Reading the interface of a minibinder against a minor capsid protein

The starting design was a 63-residue minibinder that laid two helices against the strands and loops of its target, a minor capsid protein from the Terrabacteria group.

Starting binder: SPKESARERQRVKLTYEAAMWYLEAHGNSTDPDKKRRYGEKYRRYSREHRKAVRAYQAILAAQ

Target: MKLMKRNLKPVHYCLYKGREPLLDDDGNETGEYQVGYESPVELQCSVSPATGYAQVNMFGNLESYDKVLITDDTNCPIDENTLLFVDKEPEFGNDGNPLCDYRVRRVAKSLNSISYAISKVTVS

This is the structural model for those sequences.
Amino acid sequence: MKLMKRNLKPVHYCLYKGREPLLDDDGNETGEYQVGYESPVELQCSVSPATGYAQVNMFGNLESYDKVLITDDTNCPIDENTLLFVDKEPEFGNDGNPLCDYRVRRVAKSLNSISYAISKVTVS
Amino acid sequence: SPKESARERQRVKLTYEAAMWYLEAHGNSTDPDKKRRYGEKYRRYSREHRKAVRAYQAILAAQ
């Protein structure tokens, strides 16, 4: 555990709900699925660039990540399937799906904190 | 078609949820610029929701 001064920043996350079959009006499966996400939830956390040996100590590899989020909420539900809004406020598409800017790549849990290695979403 | 109807029903749900998120965010914001932006987004997604509802109703009427 580290007691450090931090500039906490508000970010938002959308938890993964699952892949759900699309049902017709009679309740029968159409053969199509949709991926669902929970509505955005605000989290105040530390956000820093992902650099160097500290990254290896936290995540156990040298994979390239863009940023690291750190929270002292050890019950934080964010996982590798969670969508993030880090550098922008929550935004949705015309169909109502979240238009996130980061995704979670790795999770490192400690006794008193959770760290998330995150990468910027590249638009196709 | 059943797929078309199901997709549009999902759009109805998601646009409603987006609009309600911005309404709540508007009510919780103390920064005037944030309140204005969230209010505009609420109105935008309310319009998208109404469009989705009309499209869904049109699909049902054609079946």

Every verdict on binding is a prediction drawn from a computed structure of the interface, with nothing measured.

Helix 1 made most of the contacts. Near its beginning, binder R7 and R9 formed salt bridges with target E32 and D25, and binder Q10 hydrogen-bonded to target Q34. Further along, binder L14, A18, W21 and Y22 lay against the target loop spanning E89 to N97, with W21 also reaching target H12 and P40. Helix 2 met the same loop through R37, Y38, R44 and Y45.

Each mutant was built on and compared with the best binder so far, called the parent.

1. L14Q made predicted binding weaker. Leucine had rested against target G96. Glutamine kept that contact and added hydrogen bonds to target Q34 and the backbone of D95. A polar group must shed water to enter an interface, and these bonds may not have repaid that cost. The starting design remained the parent.

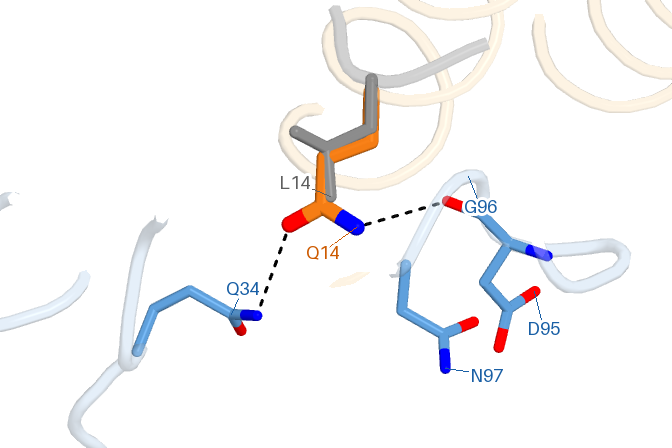
L14Q with target Q34, D95, G96 and N97, showing the old side chain in gray, the new one in orange and target residues in blue. In every panel, a dashed line is a polar contact in that particular model; only those that persist from model to model count as bonds in the text.

2. K3T left predicted binding about the same. Lysine, at the start of helix 1, had leaned on target T30, whereas threonine lay against target E32. One peripheral contact apparently stood in for another, and the parent kept K3.

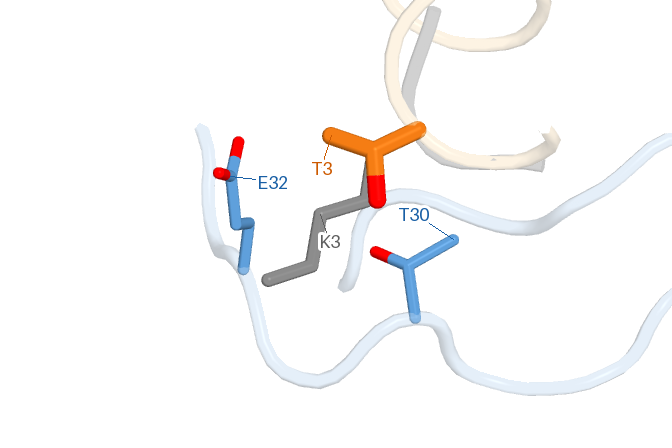
K3T beside target T30 and E32.

3. With W21Y, the modelled interface deteriorated. Tryptophan had fitted against target H12, P40 and P90 and hydrogen-bonded to the P40 backbone. Tyrosine held both prolines and reached target F92, but lost H12 and the hydrogen bond. The larger indole ring probably suited this site by offering both a broad face and a well-placed donor, and W21 stayed.

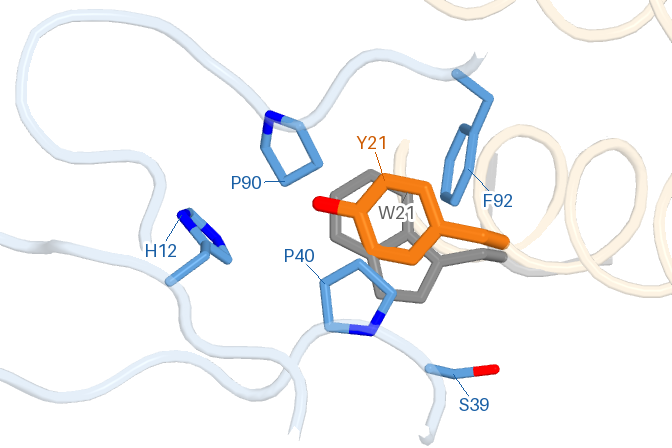
W21Y among target H12, S39, P40, P90 and F92.

4. The predicted effect of Q10Y was positive. Glutamine had touched and hydrogen-bonded to target Q34. Tyrosine still lay against Q34, but also covered target L22 and formed a hydrogen bond with target E20. Its ring and hydroxyl seemed to match a patch where nonpolar surface adjoined an acidic group. This mutant became the parent.

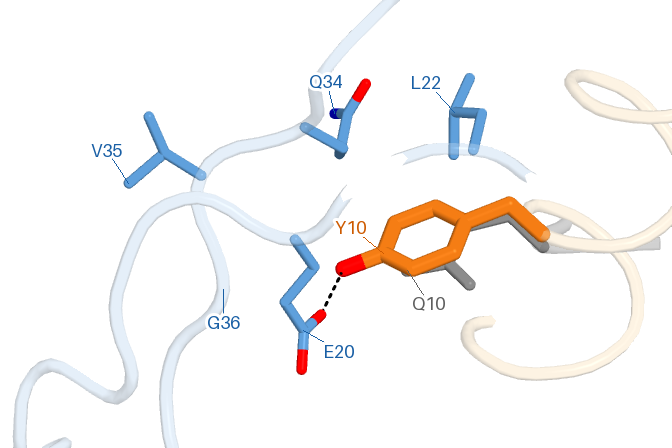
Q10Y with target E20, L22, Q34, V35 and G36.

5. K3N+W21I gave much weaker predicted binding. In the parent, K3 touched target T30 and E32, while W21 occupied its site at target H12, P40 and P90. The mutant could not be placed reliably, so its contacts were unknown, and it was dropped. Loss of the indole was a plausible cause, given W21Y, but neither mutation was tested alone.

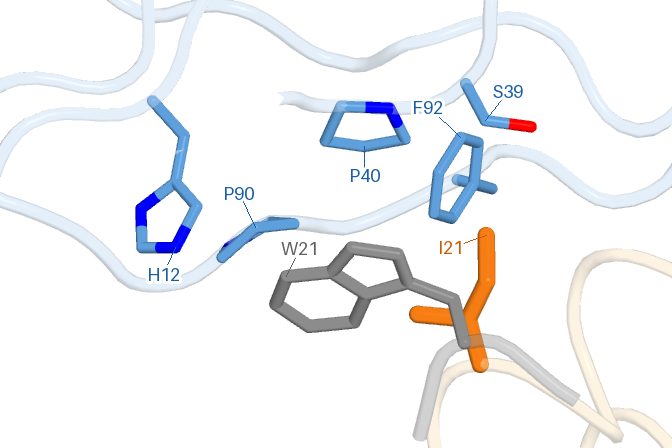
W21I with target H12, S39, P40, P90 and F92.

6. E4Y had a strongly negative predicted effect. Neither glutamate nor tyrosine made a lasting contact with the target from this early position in helix 1, so the contacts did not explain the result. Glutamate often stabilizes the amino end of a helix, which might have mattered here. E4 was retained.

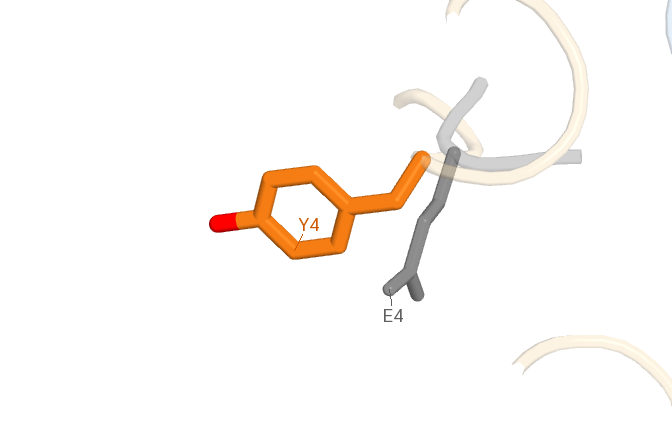
E4Y, with no target residue near enough to draw.

7. The modelled interface deteriorated sharply with W21Q+L60R. The pair removed the tryptophan from target H12, P40 and P90 and replaced a helix 2 leucine that only grazed target D25. No dependable binding arrangement emerged, and the parent stood. Suspicion again fell on losing W21, although a contribution from L60R could not be excluded.

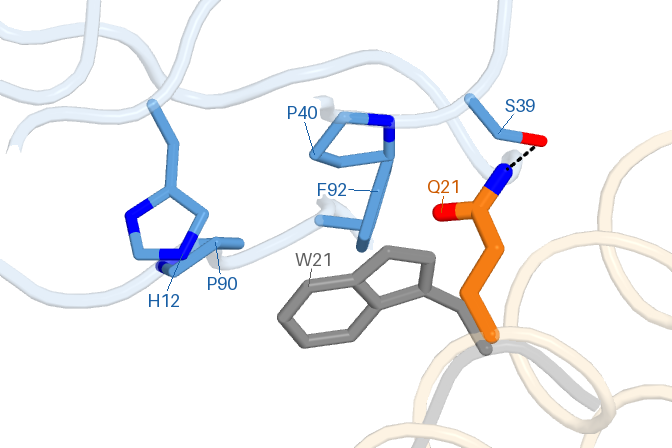
W21Q amid target H12, S39, P40, P90 and F92.

8. For V12Q, the predicted effect was neutral. Neither side chain engaged the target consistently from this helix 1 position, which may explain why a polar replacement was tolerated. Binder L14 picked up a contact with target N97 without evident benefit, and the mutation was not kept.

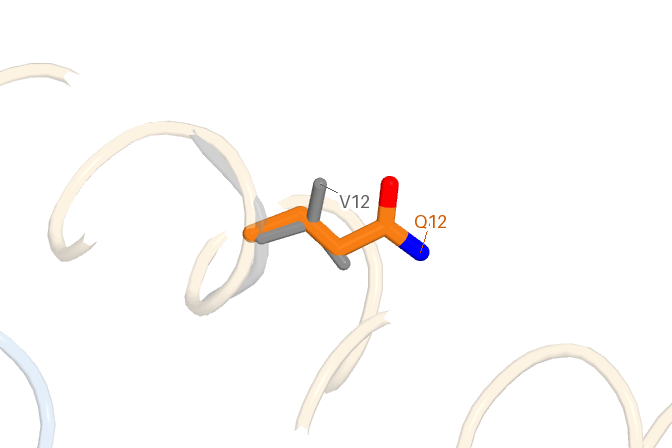
V12Q, with no target residue within drawing range.

9. Predicted binding was far weaker after Y38S. The helix 2 tyrosine had rested on target E89, whereas serine made no persistent target contact. The small side chain probably could not span the gap to the loop, and the ring may also have supported the binder's own fold. Y38 stayed.

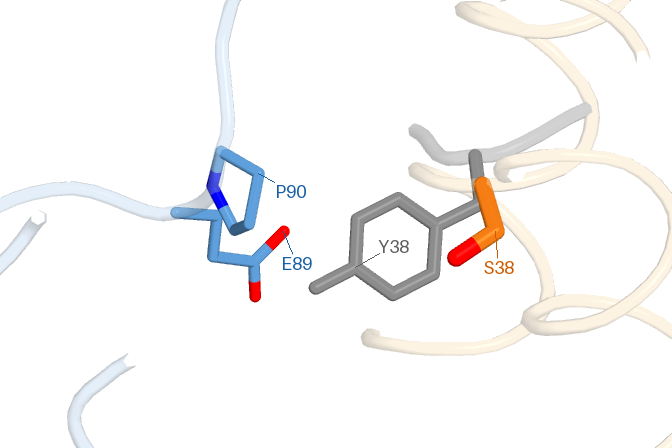
Y38S near target E89 and P90.

10. L14N had a negative predicted effect. Asparagine still met target G96, as leucine had, and binder W21 gained a contact with target F92. Together with L14Q, this suggested that the surface around the glycine preferred a nonpolar partner to an amide of either length. Leucine was retained.

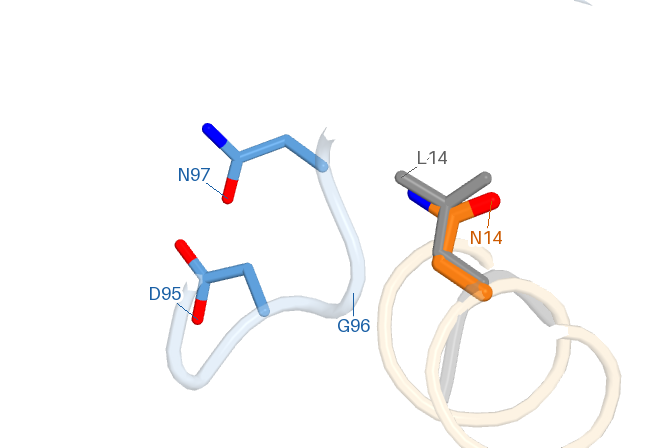
L14N beside target D95, G96 and N97.

11. R7L weakened predicted binding. Arginine had formed a salt bridge from helix 1 to target E32, and leucine exchanged it for packing against target L22 and Q34. The charge pair was apparently worth more than the added nonpolar contact, and the parent kept R7.

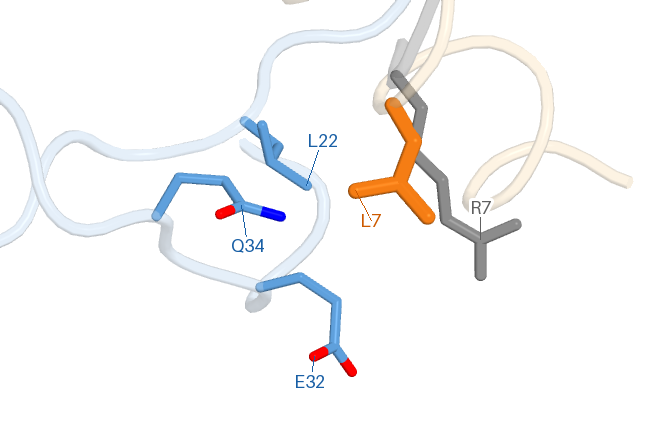
R7L with target L22, E32 and Q34.

12. With L60M, predicted binding was essentially unchanged. Near the end of helix 2, methionine settled against target D25, which leucine had only brushed. A nonpolar side chain probably had little to offer that carboxylate even at closer range, and the mutation was set aside.

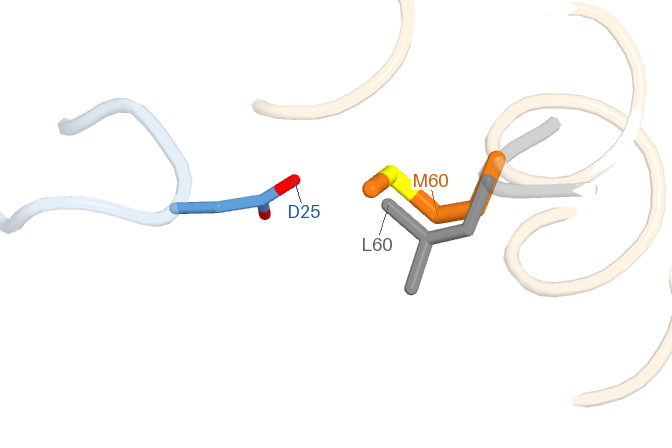
L60M next to target D25.

13. E48R+L60K improved the modelled interface. On helix 2, E48 had scarcely reached target N94. Arginine lay against it and hydrogen-bonded to both N94 and the backbone of target F92. K60, like leucine, only skimmed target D25. Elsewhere, binder R11 gained a salt bridge with target D95, while binder R44 lost its hydrogen bond to N94. The contacts pointed toward R48, but both mutations added positive charge near acidic loops, and their effects were not separated. Both joined Q10Y in the new parent.

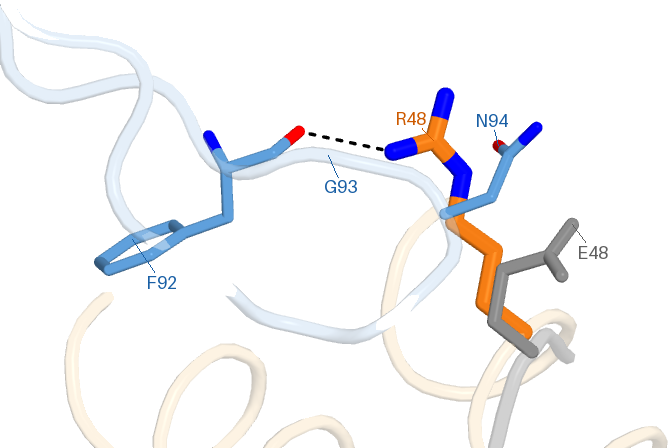
E48R with target F92, G93 and N94.

14. K3S made no appreciable difference to predicted binding. Lysine had rested on target T30, while serine made only glancing contact with target T30 and E32. As with K3T, the long side chain seemed dispensable, and the parent was unchanged.

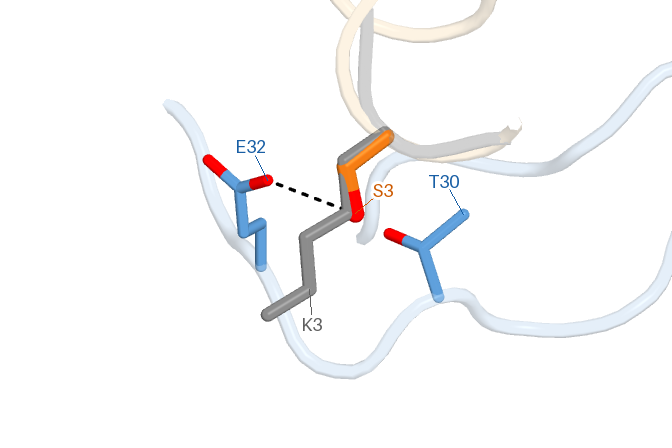
K3S near target T30 and E32.

15. The predicted effect of Q57E was negligible. Neither glutamine nor glutamate held a contact with the target from this part of helix 2, so the added negative charge was presumably too remote to matter. The mutation was not carried forward.

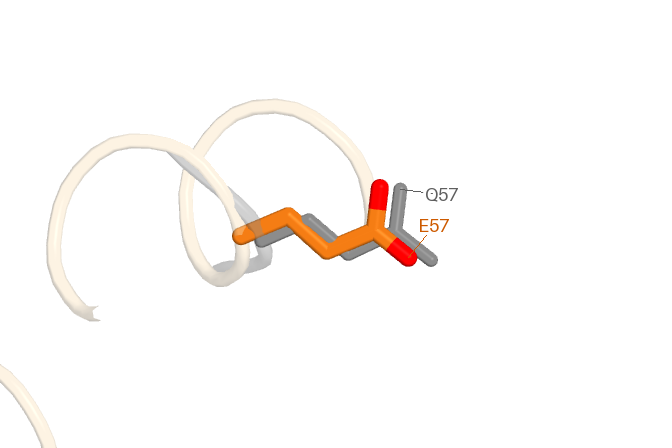
Q57E, with no target residue close enough to show.

16. H49N made predicted binding stronger. Histidine had no stable target contact from helix 2, and asparagine only just reached target N94. Most changes lay elsewhere: binder R11 gained a hydrogen bond to the N94 backbone, and binder W21 and Y22 gained packing against target F92 and P90, respectively. In exchange, R11 lost its salt bridge with target D95, and binder R9 and Y45 lost hydrogen bonds to the backbones of target D24 and F92. The smaller residue may have let the binder settle differently against the loop, though its own contact explained little. The mutation was kept.

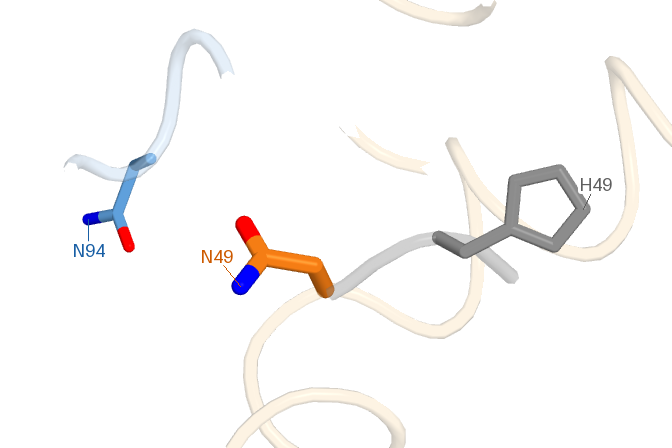
H49N near target N94, with the old binder superimposed on the new pose.

The best design overall was Q10Y+E48R+H49N+L60K. Its predicted binding was far stronger than that of the starting design, and its interface was modelled with confidence.

Final binder: SPKESARERYRVKLTYEAAMWYLEAHGNSTDPDKKRRYGEKYRRYSRRNRKAVRAYQAIKAAQ

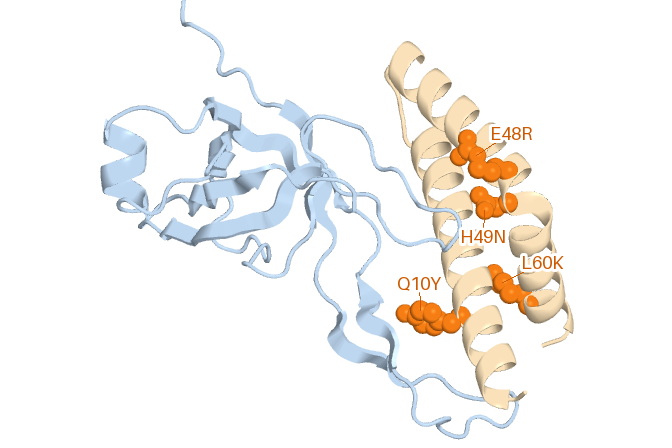
The whole final complex, with the target in pale blue, the binder in pale orange and side chains that differ from the start as orange spheres.

For this target, the predictions favored aromatic and nonpolar packing flanked by positive charge. On binder helix 1, that meant tryptophan at 21 against target H12, P40, P90 and F92, tyrosine at 10 across target E20, L22 and Q34, leucine at 14 over target G96, and arginine at 7 paired with target E32. On helix 2, it meant tyrosine at 38 against target E89, asparagine at 49, and arginine at 48 introduced together with lysine at 60. In the final model, binder A18, Y22 and Y45 also gathered around target F92, while binder K34, R37 and K41 paired with target E42, E89 and E91, although none of those positions was varied.

The predictions argued against replacing binder W21, even with tyrosine, placing an amide at 14, shrinking Y38 to serine, or trading the R7 salt bridge for leucine packing. Binder positions 3, 12, 57 and 60 tolerated the single mutations tried. E4Y was strongly disfavored, however, so a lack of target contacts did not guarantee that a position was free to change.